# Side-chain changes in a nanobody designed against ThiS

The target is thiamine biosynthesis protein ThiS from Desulfosarcina.

Target sequence: MIEIILNDLPQQVPANTSLEALIRDLGEADPDLIVELNGRFVYARDYATTFVTAGDRLEFINPNFGG

Starting nanobody, numbered sequentially rather than by an antibody scheme: QVQLVESGGGLVQAGGSLRLSCAVSGRISSIWLVGWFRQAPGKEREFVAGILWSSATTYVADSAKGRFTISRDNAKNSVYLQMDSLKPEDTALYYCAADTNDTGIITFATSRMDYWGQGTQVTVSS

Co-folded model of the target and the binder:
Amino acid sequence: MIEIILNDLPQQVPANTSLEALIRDLGEADPDLIVELNGRFVYARDYATTFVTAGDRLEFINPNFGG
Amino acid sequence: QVQLVESGGGLVQAGGSLRLSCAVSGRISSIWLVGWFRQAPGKEREFVAGILWSSATTYVADSAKGRFTISRDNAKNSVYLQMDSLKPEDTALYYCAADTNDTGIITFATSRMDYWGQGTQVTVSS
Repeated sequence: MIEIILNDLPQQVPANTSLEALIRDLGEADPDLIVELNGRFVYARDYATTFVTAGDRLEFINPNFGG
Repeated sequence: QVQLVESGGGLVQAGGSLRLSCAVSGRISSIWLVGWFRQAPGKEREFVAGILWSSATTYVADSAKGRFTISRDNAKNSVYLQMDSLKPEDTALYYCAADTNDTGIITFATSRMDYWGQGTQVTVSS
């Protein structure tokens, strides 16, 4: 297990967790989700190949689209 | 500049195994990530497995988990891809690639990799 900062809160995740796996396991279903890792935008096509490490700062941003 | 040369490809029966090698040379102290990618005919190049150069921490795509293992020889500047339980859908040209930009983000996107080898063909027959 490693610790990351997710939306300003500590989160324990398995080592070598991809962003895709994390998004799935946390139940983020918004197709317009914006992901920033260490202050950098991550394209949705890269989620499966982008991995978190200890101390990473991850932000999930859910744009408000319709109701 | 970094140079990568793949070897070890070939023809193998389904269920068989191959070990690919990637010999890395040049300015190896600048390397941040090394990854294996593959491209089947008519498809885009996709990530298979990768390694964080400094710690030798490994990362494997979901399609290869449980079947492929990436490793680095710390005494050599070589990265290996052990491929077991091969399936015909693993048939592709396999590339070794390096990213020399430590951005603090571990991503094996084809657009991020600075240096590419020429590729080695893997063909898995049924």

All structures and binding effects described here are computed from predicted complexes, and none is measured.

## Candidate 1: introducing Val110

With valine in place of Thr110, the binder is predicted to hold the target about as tightly as the starting design does. This CDR3 position makes no lasting target contact with either side chain, which may be why exchanging a hydroxyl for a methyl matters little. The binder's Thr103 stops resting against target Arg40, at no evident cost. The starting design remains the parent sequence, the best so far and the basis for the next candidate.

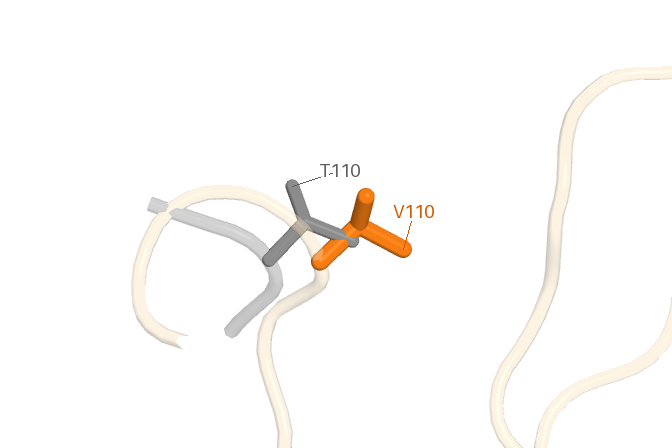
Valine (new side chain, orange) in place of Thr110 (old, gray), with no target residue, otherwise blue, near enough to draw. Each close-up shows one of several predicted models, with close polar atoms joined by dashes; the text counts only contacts that most of the models share.

## Candidate 2: introducing Val59, Val106 and Asp107

With valine in place of Tyr59, valine in place of Ile106 and aspartate in place of Thr107, computed affinity declines relative to the parent sequence. In CDR2, Val59 still touches target Asn16 and Phe51, while Val106 in CDR3 keeps the main-chain hydrogen bond to that phenylalanine. Asp107 preserves threonine's contacts with target Thr50 and adds a bond to Thr49, but brings a negative charge near target Asp46.

Elsewhere, the binder gains backbone hydrogen bonds from Val60 and Ala109, and its framework Phe47 loses contact with target Thr49. Charge repulsion or the missing aromatic ring may outweigh the added bonds, although the effects cannot be separated. The changes are dropped.

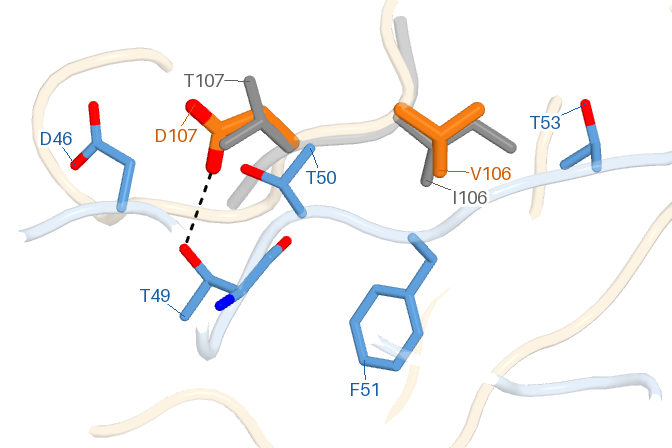
Aspartate in place of Thr107 and valine in place of Ile106, beside target Asp46, Thr49, Thr50, Phe51 and Thr53.

## Candidate 3: introducing Asp109

Aspartate in place of Ala109 is predicted to destabilize binding. This CDR3 alanine only grazes target Asp46 and Thr49, whereas aspartate presses against Asp46, which lies in a helix. Two neighboring carboxylates probably repel each other, and the parent sequence is retained.

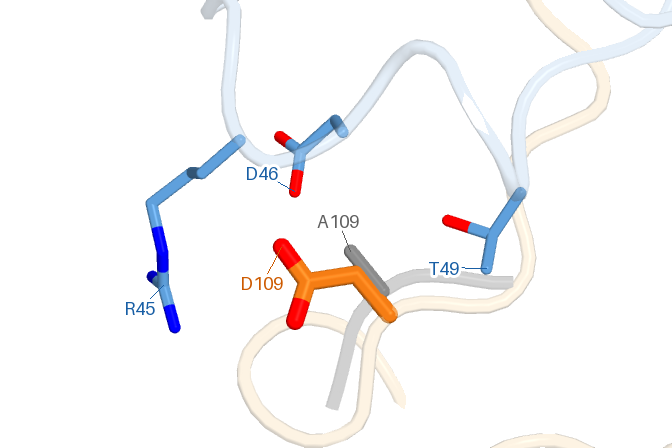
Aspartate in place of Ala109, near target Arg45, Asp46 and Thr49.

## Candidate 4: introducing Ala58, Met59 and Gly105

Modelling alanine in place of Thr58, methionine in place of Tyr59 and glycine in place of Ile105 suggests poorer binding. In the parent sequence, Thr58 brushes target Asn16, Tyr59 lies against target Asn16 and Phe51, and Ile105 in CDR3 covers target Leu37 and Arg40. The candidate cannot be placed reliably on the target, so its contacts are unknown. Losing both a ring and a branched hydrophobic side chain plausibly removes useful packing, and none of the changes is kept.

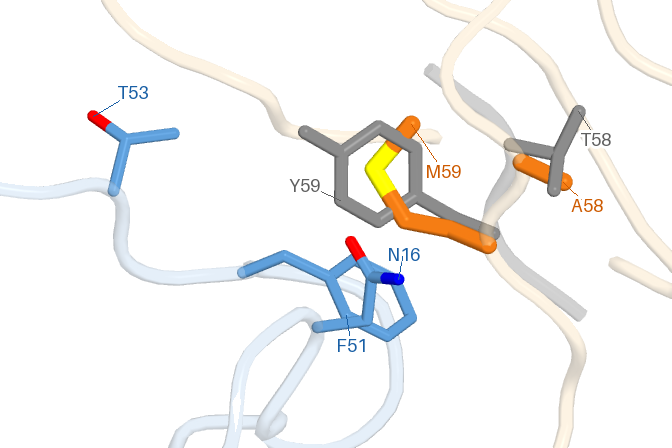
Methionine in place of Tyr59 and alanine in place of Thr58, with target Asn16, Phe51 and Thr53.

## Candidate 5: introducing Thr28, Glu56 and Leu99

Threonine in place of Ile28, glutamate in place of Ala56 and leucine in place of Asp99 are together expected to make a tighter binder. These positions lie in CDR1, CDR2 and CDR3 respectively, and none touches the target consistently before or after. The binder's Ala109, however, now settles against target Asp46 and forms a backbone hydrogen bond to Thr49, while its Thr103 loses its packing against target Arg40.

An indirect adjustment of CDR3 could account for the gain, but no single change can be credited. All three enter the parent sequence.

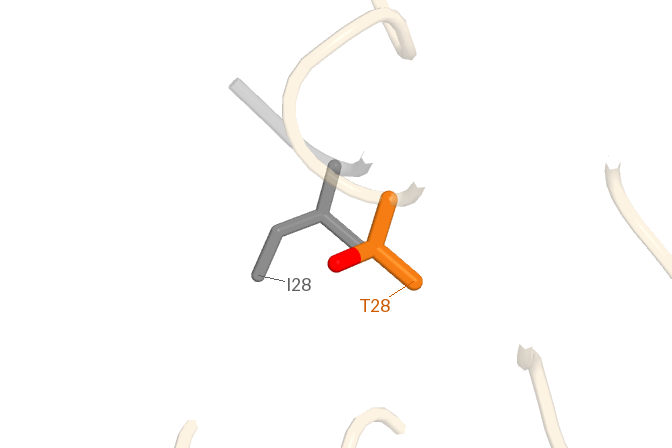
Threonine in place of Ile28, with no target residue close enough to show.

## Candidate 6: introducing Gln59, Leu105 and Val107

With glutamine in place of Tyr59, leucine in place of Ile105 and valine in place of Thr107, the predicted grip on the target is far looser than before. No dependable arrangement of the complex emerges, so any explanation rests on the old contacts. Valine lacks a hydroxyl to bond with target Thr50, glutamine offers target Phe51 no ring, and leucine presents a different shape to target Leu37 and Arg40. Any of these could contribute, and the candidate is set aside.

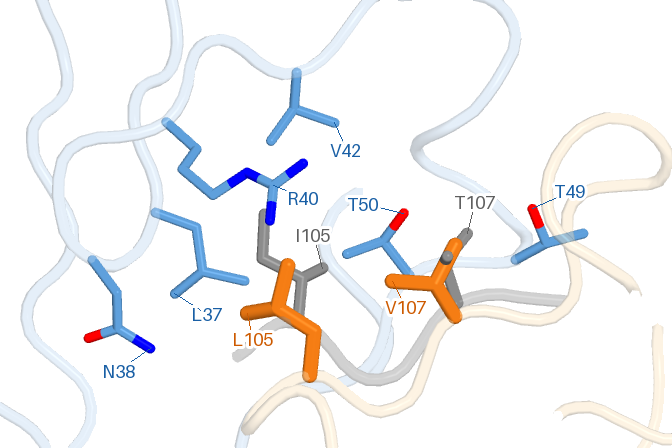
Leucine in place of Ile105 and valine in place of Thr107, among target Leu37, Asn38, Arg40, Val42, Thr49 and Thr50.

## Candidate 7: introducing Glu112

With glutamate in place of Arg112, the modelled binder holds the target more tightly than the parent sequence does. Neither residue at this CDR3 position makes a persistent target contact, so direct interactions do not explain the gain. The reversed charge might suit the nearby target Arg40, or it might influence the shape of the binder's loop. Glu112 is carried forward.

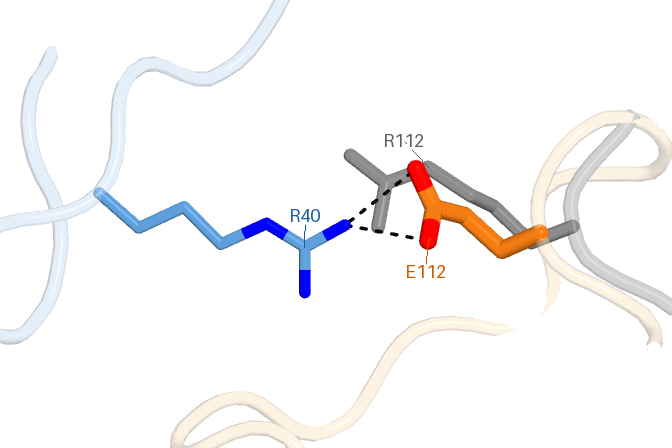
Glutamate in place of Arg112, shown with target Arg40.

## Candidate 8: introducing Ile109

In silico, isoleucine in place of Ala109 lowers affinity relative to the parent sequence. Both side chains lean on target Asp46, and the binder even gains hydrogen bonds from Thr107 and Phe108 to target Thr49. The contacts alone do not account for the decline, though a bulky nonpolar group may sit poorly beside a carboxylate. Alanine stays.

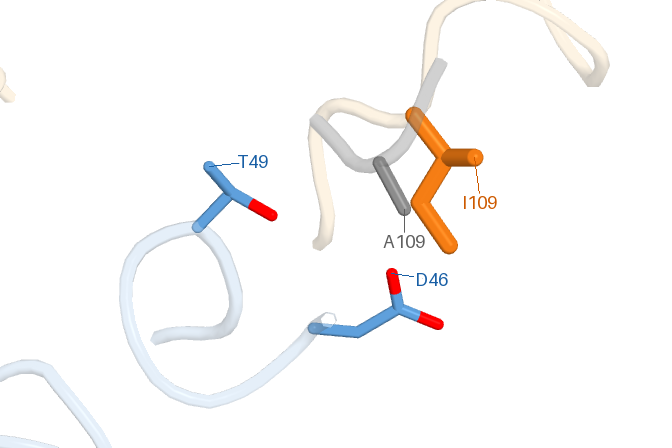
Isoleucine in place of Ala109, beside target Asp46 and Thr49.

## Candidate 9: introducing Gln109

For glutamine in place of Ala109, the computed verdict is a large destabilization of binding. Glutamine keeps the contact with target Asp46 and adds a hydrogen bond to it, while the binder's Thr107 gains one to the backbone of target Thr49. These bonds may not repay the cost of fitting a long, flexible side chain where a methyl group sits. The change is discarded.

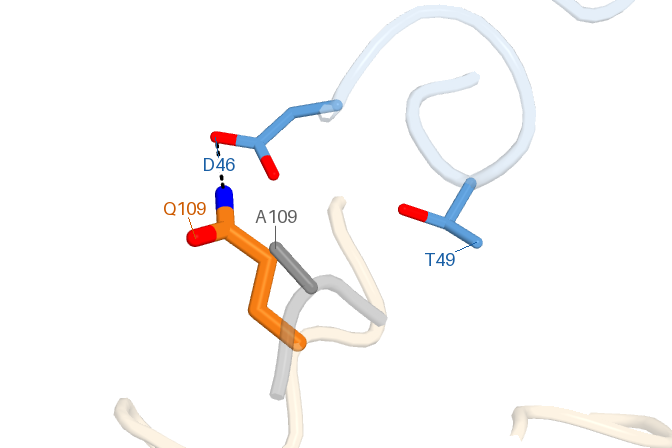
Glutamine in place of Ala109, beside target Asp46 and Thr49.

## Candidate 10: introducing Asp52, Gly101 and Ser109

Modelling aspartate in place of Leu52, glycine in place of Asn101 and serine in place of Ala109 suggests essentially unchanged binding. Binder positions 52 in CDR2 and 101 in CDR3 have no regular target partner in either form. Ser109 trades alanine's packing against target Asp46 for a hydrogen bond. A small, uncharged residue thus seems acceptable here, although the accompanying changes could mask an effect. The parent sequence stands.

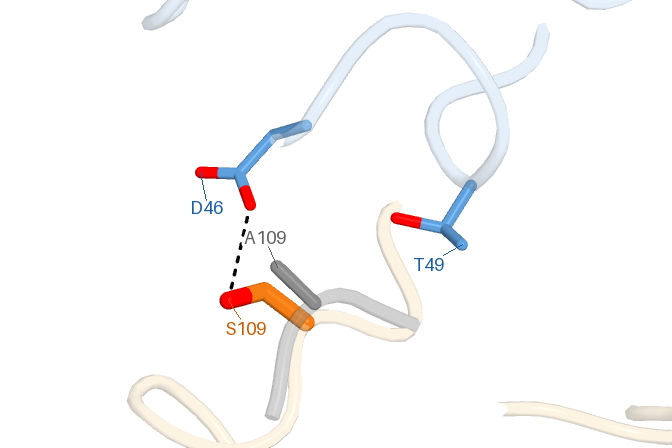
Serine in place of Ala109, with target Asp46 and Thr49.

## Candidate 11: introducing His59, Asn104 and His108

Histidine in place of Tyr59, asparagine in place of Gly104 and histidine in place of Phe108 are expected to make a much looser binder. In the parent sequence, Tyr59 and Phe108 both lie against target Phe51, and the backbones of Gly104 and Phe108 in CDR3 bond to target Asn38 and Thr49 respectively. The candidate's position on the target is too uncertain to assign contacts. Smaller, more polar rings may cover target Phe51 poorly, and asparagine may restrict the loop. None is adopted.

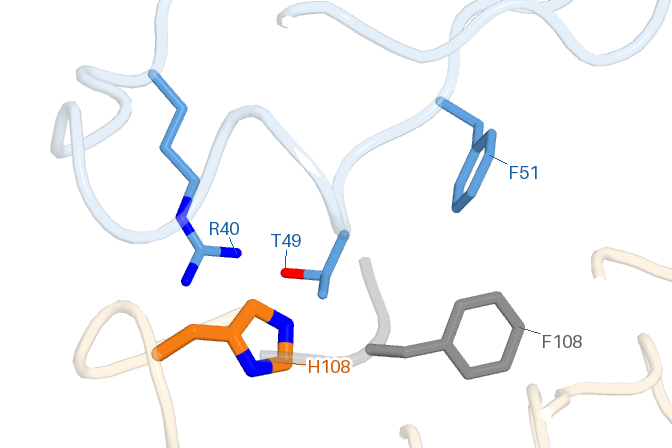
Histidine in place of Phe108, overlaid on the parent sequence's pose, with target Arg40, Thr49 and Phe51.

## Candidate 12: introducing Ser59

With serine in place of Tyr59, the computed grip is far looser than before. Tyrosine spans target Asn16 and Phe51, both in loops, whereas serine reaches only Phe51. Because this change is made alone, it shows that the position matters, probably through the broad packing surface of the ring. Tyrosine is retained.

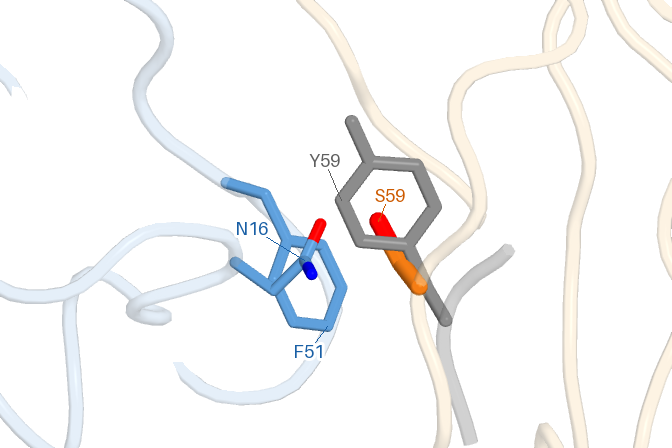
Serine in place of Tyr59, next to target Asn16 and Phe51.

## Candidate 13: introducing Asp109 into the current parent sequence

With aspartate in place of Ala109, the binder is predicted to hold the target much more loosely than the parent sequence does. Alanine's packing against target Asp46 disappears, leaving two negative charges close together. The penalty is larger than in candidate 3, perhaps because alanine now has an established contact to lose. The change is again rejected.

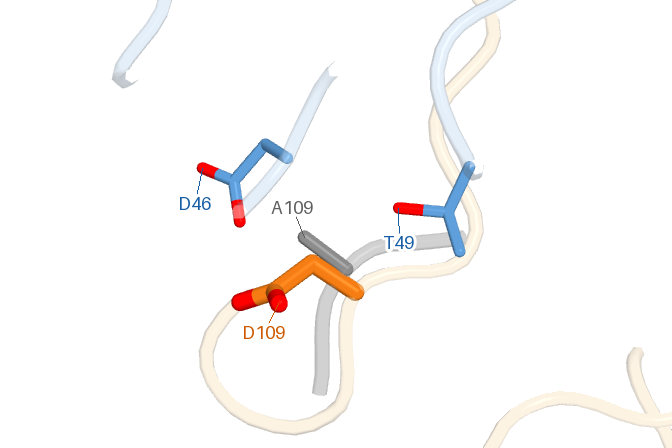
Aspartate in place of Ala109, near target Asp46 and Thr49.

## Candidate 14: introducing Tyr32

In silico, tyrosine in place of Trp32 improves affinity over the parent sequence. Neither aromatic residue at this CDR1 position engages the target steadily, so the contacts leave the result unexplained. The smaller ring may let the binder's own loops fit together more favorably. Tyr32 joins the parent sequence.

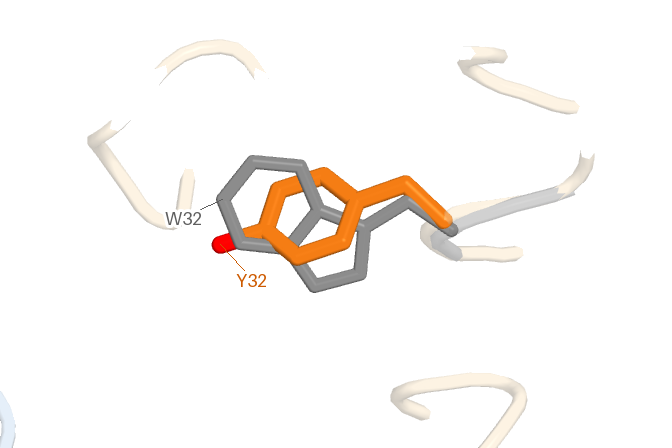
Tyrosine in place of Trp32, with no target residue within drawing range.

## Candidate 15: introducing His107

Histidine in place of Thr107 is predicted to be strongly destabilizing for binding. Threonine both touches target Thr50 and hydrogen-bonds to it, whereas histidine keeps only the packing. An imidazole can form hydrogen bonds, but it presumably cannot reproduce the geometry of the short hydroxyl-bearing side chain. Threonine stays.

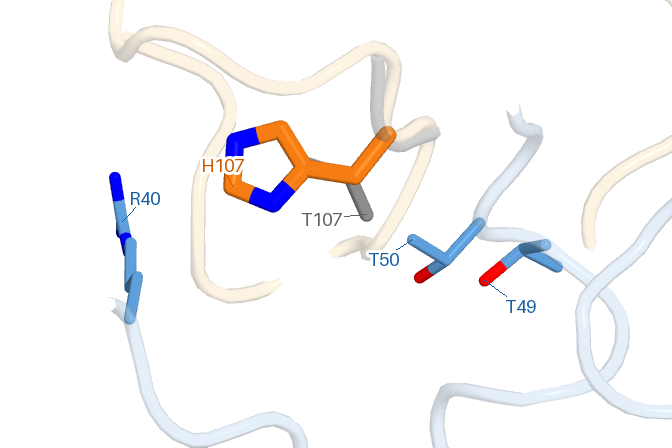
Histidine in place of Thr107, with target Arg40, Thr49 and Thr50.

## Candidate 16: introducing Phe59, Ala104 and Ser107

Modelling phenylalanine in place of Tyr59, alanine in place of Gly104 and serine in place of Thr107 suggests far poorer binding. Phe59 still meets target Asn16 and Phe51, Ala104 preserves the backbone bond to target Asn38, and the binder's Ile106 gains packing against target Phe51. Ser107, however, only skims target Thr49 and Thr50, losing threonine's hydrogen bond and close fit.

Threonine's methyl group may both pack and orient its hydroxyl, though costs from the other two changes cannot be excluded. The parent sequence is kept.

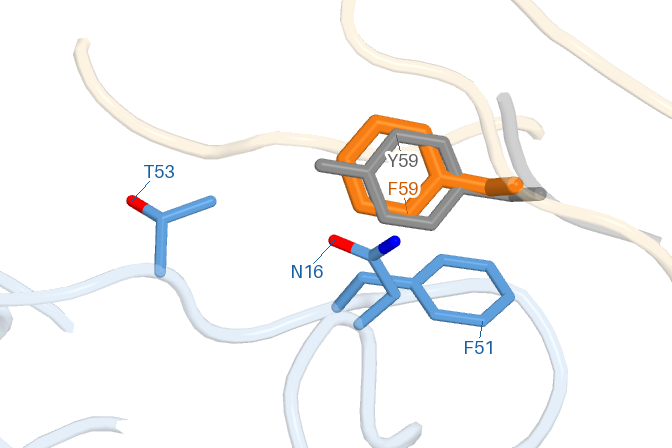
Phenylalanine in place of Tyr59, beside target Asn16, Phe51 and Thr53.

## Candidate 17: introducing Arg105, Arg106 and His111

Arginine in place of Ile105, arginine in place of Ile106 and histidine in place of Ser111 are expected to give a far looser binder. In the parent sequence's CDR3, Ile105 rests on target Leu37 and Arg40, Ile106 rests on target Thr53, and Ser111 scarcely reaches target Asp46. The candidate has no trustworthy bound position. Long, charged side chains may spoil the nonpolar packing, and Arg105 could repel target Arg40. All three changes are dropped.

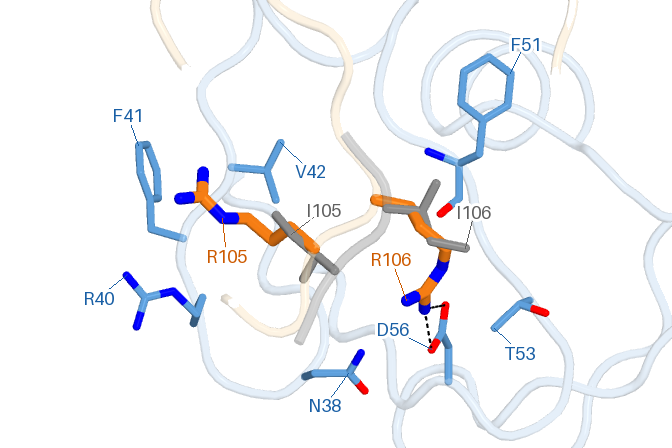
Arginines in place of Ile105 and Ile106, among target residues including Asn38, Arg40, Phe51 and Thr53.

## Candidate 18: introducing Tyr106

With tyrosine in place of Ile106, the modelled grip is much looser than before. Tyrosine keeps both the main-chain bond to target Phe51 and the packing against Thr53. Elsewhere, the binder's Thr58 loses its backbone hydrogen bond to target Asn16, while its Thr103 regains contact with target Arg40. The larger ring may nudge CDR2 away from the target, although these modest differences hardly explain so large a decline. Isoleucine is retained.

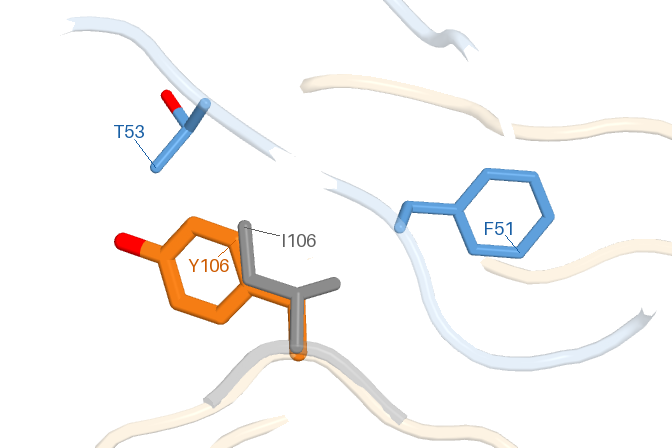
Tyrosine in place of Ile106, next to target Phe51 and Thr53.

## Candidate 19: introducing Val52, Asp103 and Val106

With valine in place of Leu52, aspartate in place of Thr103 and valine in place of Ile106, the binder is predicted to hold the target about as tightly as the parent sequence does. Binder position 52 still has no stable contact, and Val106 reproduces isoleucine's interactions with target Phe51 and Thr53. Asp103 in CDR3 turns a glancing contact with target Arg40 into packing and a salt bridge. The cost of removing water from these charges may cancel their attraction, or the other changes may offset it. The candidate is not carried forward.

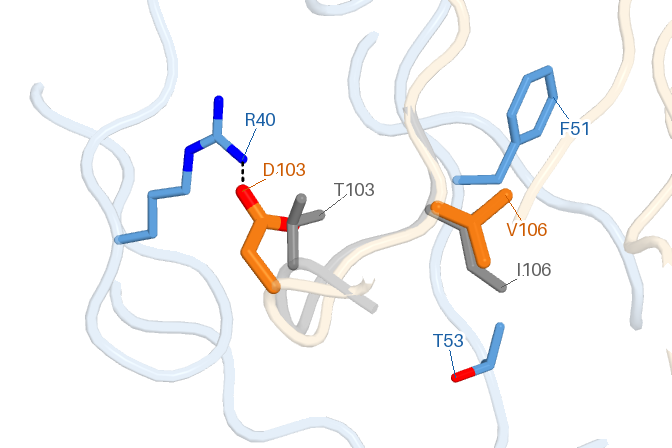
Valine in place of Ile106 and aspartate in place of Thr103, with target Arg40, Phe51 and Thr53.

## The final design and what ThiS asks of a binder

The best design is candidate 14, which carries threonine in place of Ile28, tyrosine in place of Trp32, glutamate in place of Ala56, leucine in place of Asp99 and glutamate in place of Arg112. Its predicted binding is far better than that of the starting nanobody, and its interface is modelled with moderate confidence.

Final sequence: QVQLVESGGGLVQAGGSLRLSCAVSGRTSSIYLVGWFRQAPGKEREFVAGILWSSETTYVADSAKGRFTISRDNAKNSVYLQMDSLKPEDTALYYCAALTNDTGIITFATSEMDYWGQGTQVTVSS

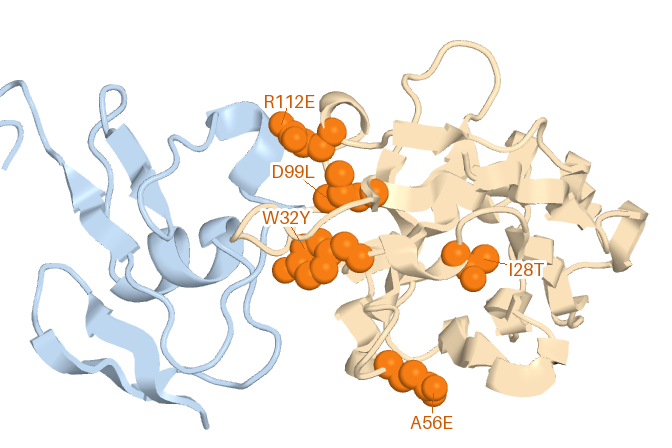
The final complex, with the target pale blue, the binder pale orange and side chains that differ from the start as orange spheres.

The binder's CDR3 residues 104 to 109 carry most of the interface. Backbone hydrogen bonds join Gly104 to target Asn38, Ile106 to target Phe51, and Phe108 and Ala109 to target Thr49. The binder's Phe47, Tyr59 and Phe108 gather around target Phe51, while its Thr58 and Tyr59 engage target Asn16. Framework Asp62 remains near the like-charged target Glu20, a possible liability that is untested.

At these contacts, the predictions favor a binder with a broad tyrosine ring at 59, a branched aliphatic residue at 106, threonine's combination of hydroxyl and methyl at 107, and a small, uncharged residue at 109. They also favor keeping flexible Gly104, hydrophobic Ile105 and aromatic Phe108, although these are changed only in combinations. They disfavor an acidic or bulky side chain beside target Asp46, and rings at binder positions 106 and 107. Extra hydrogen bonds or a salt bridge do not guarantee a gain: every predicted improvement here preserves the contacting side chains and changes loop residues that have no steady contact with the target.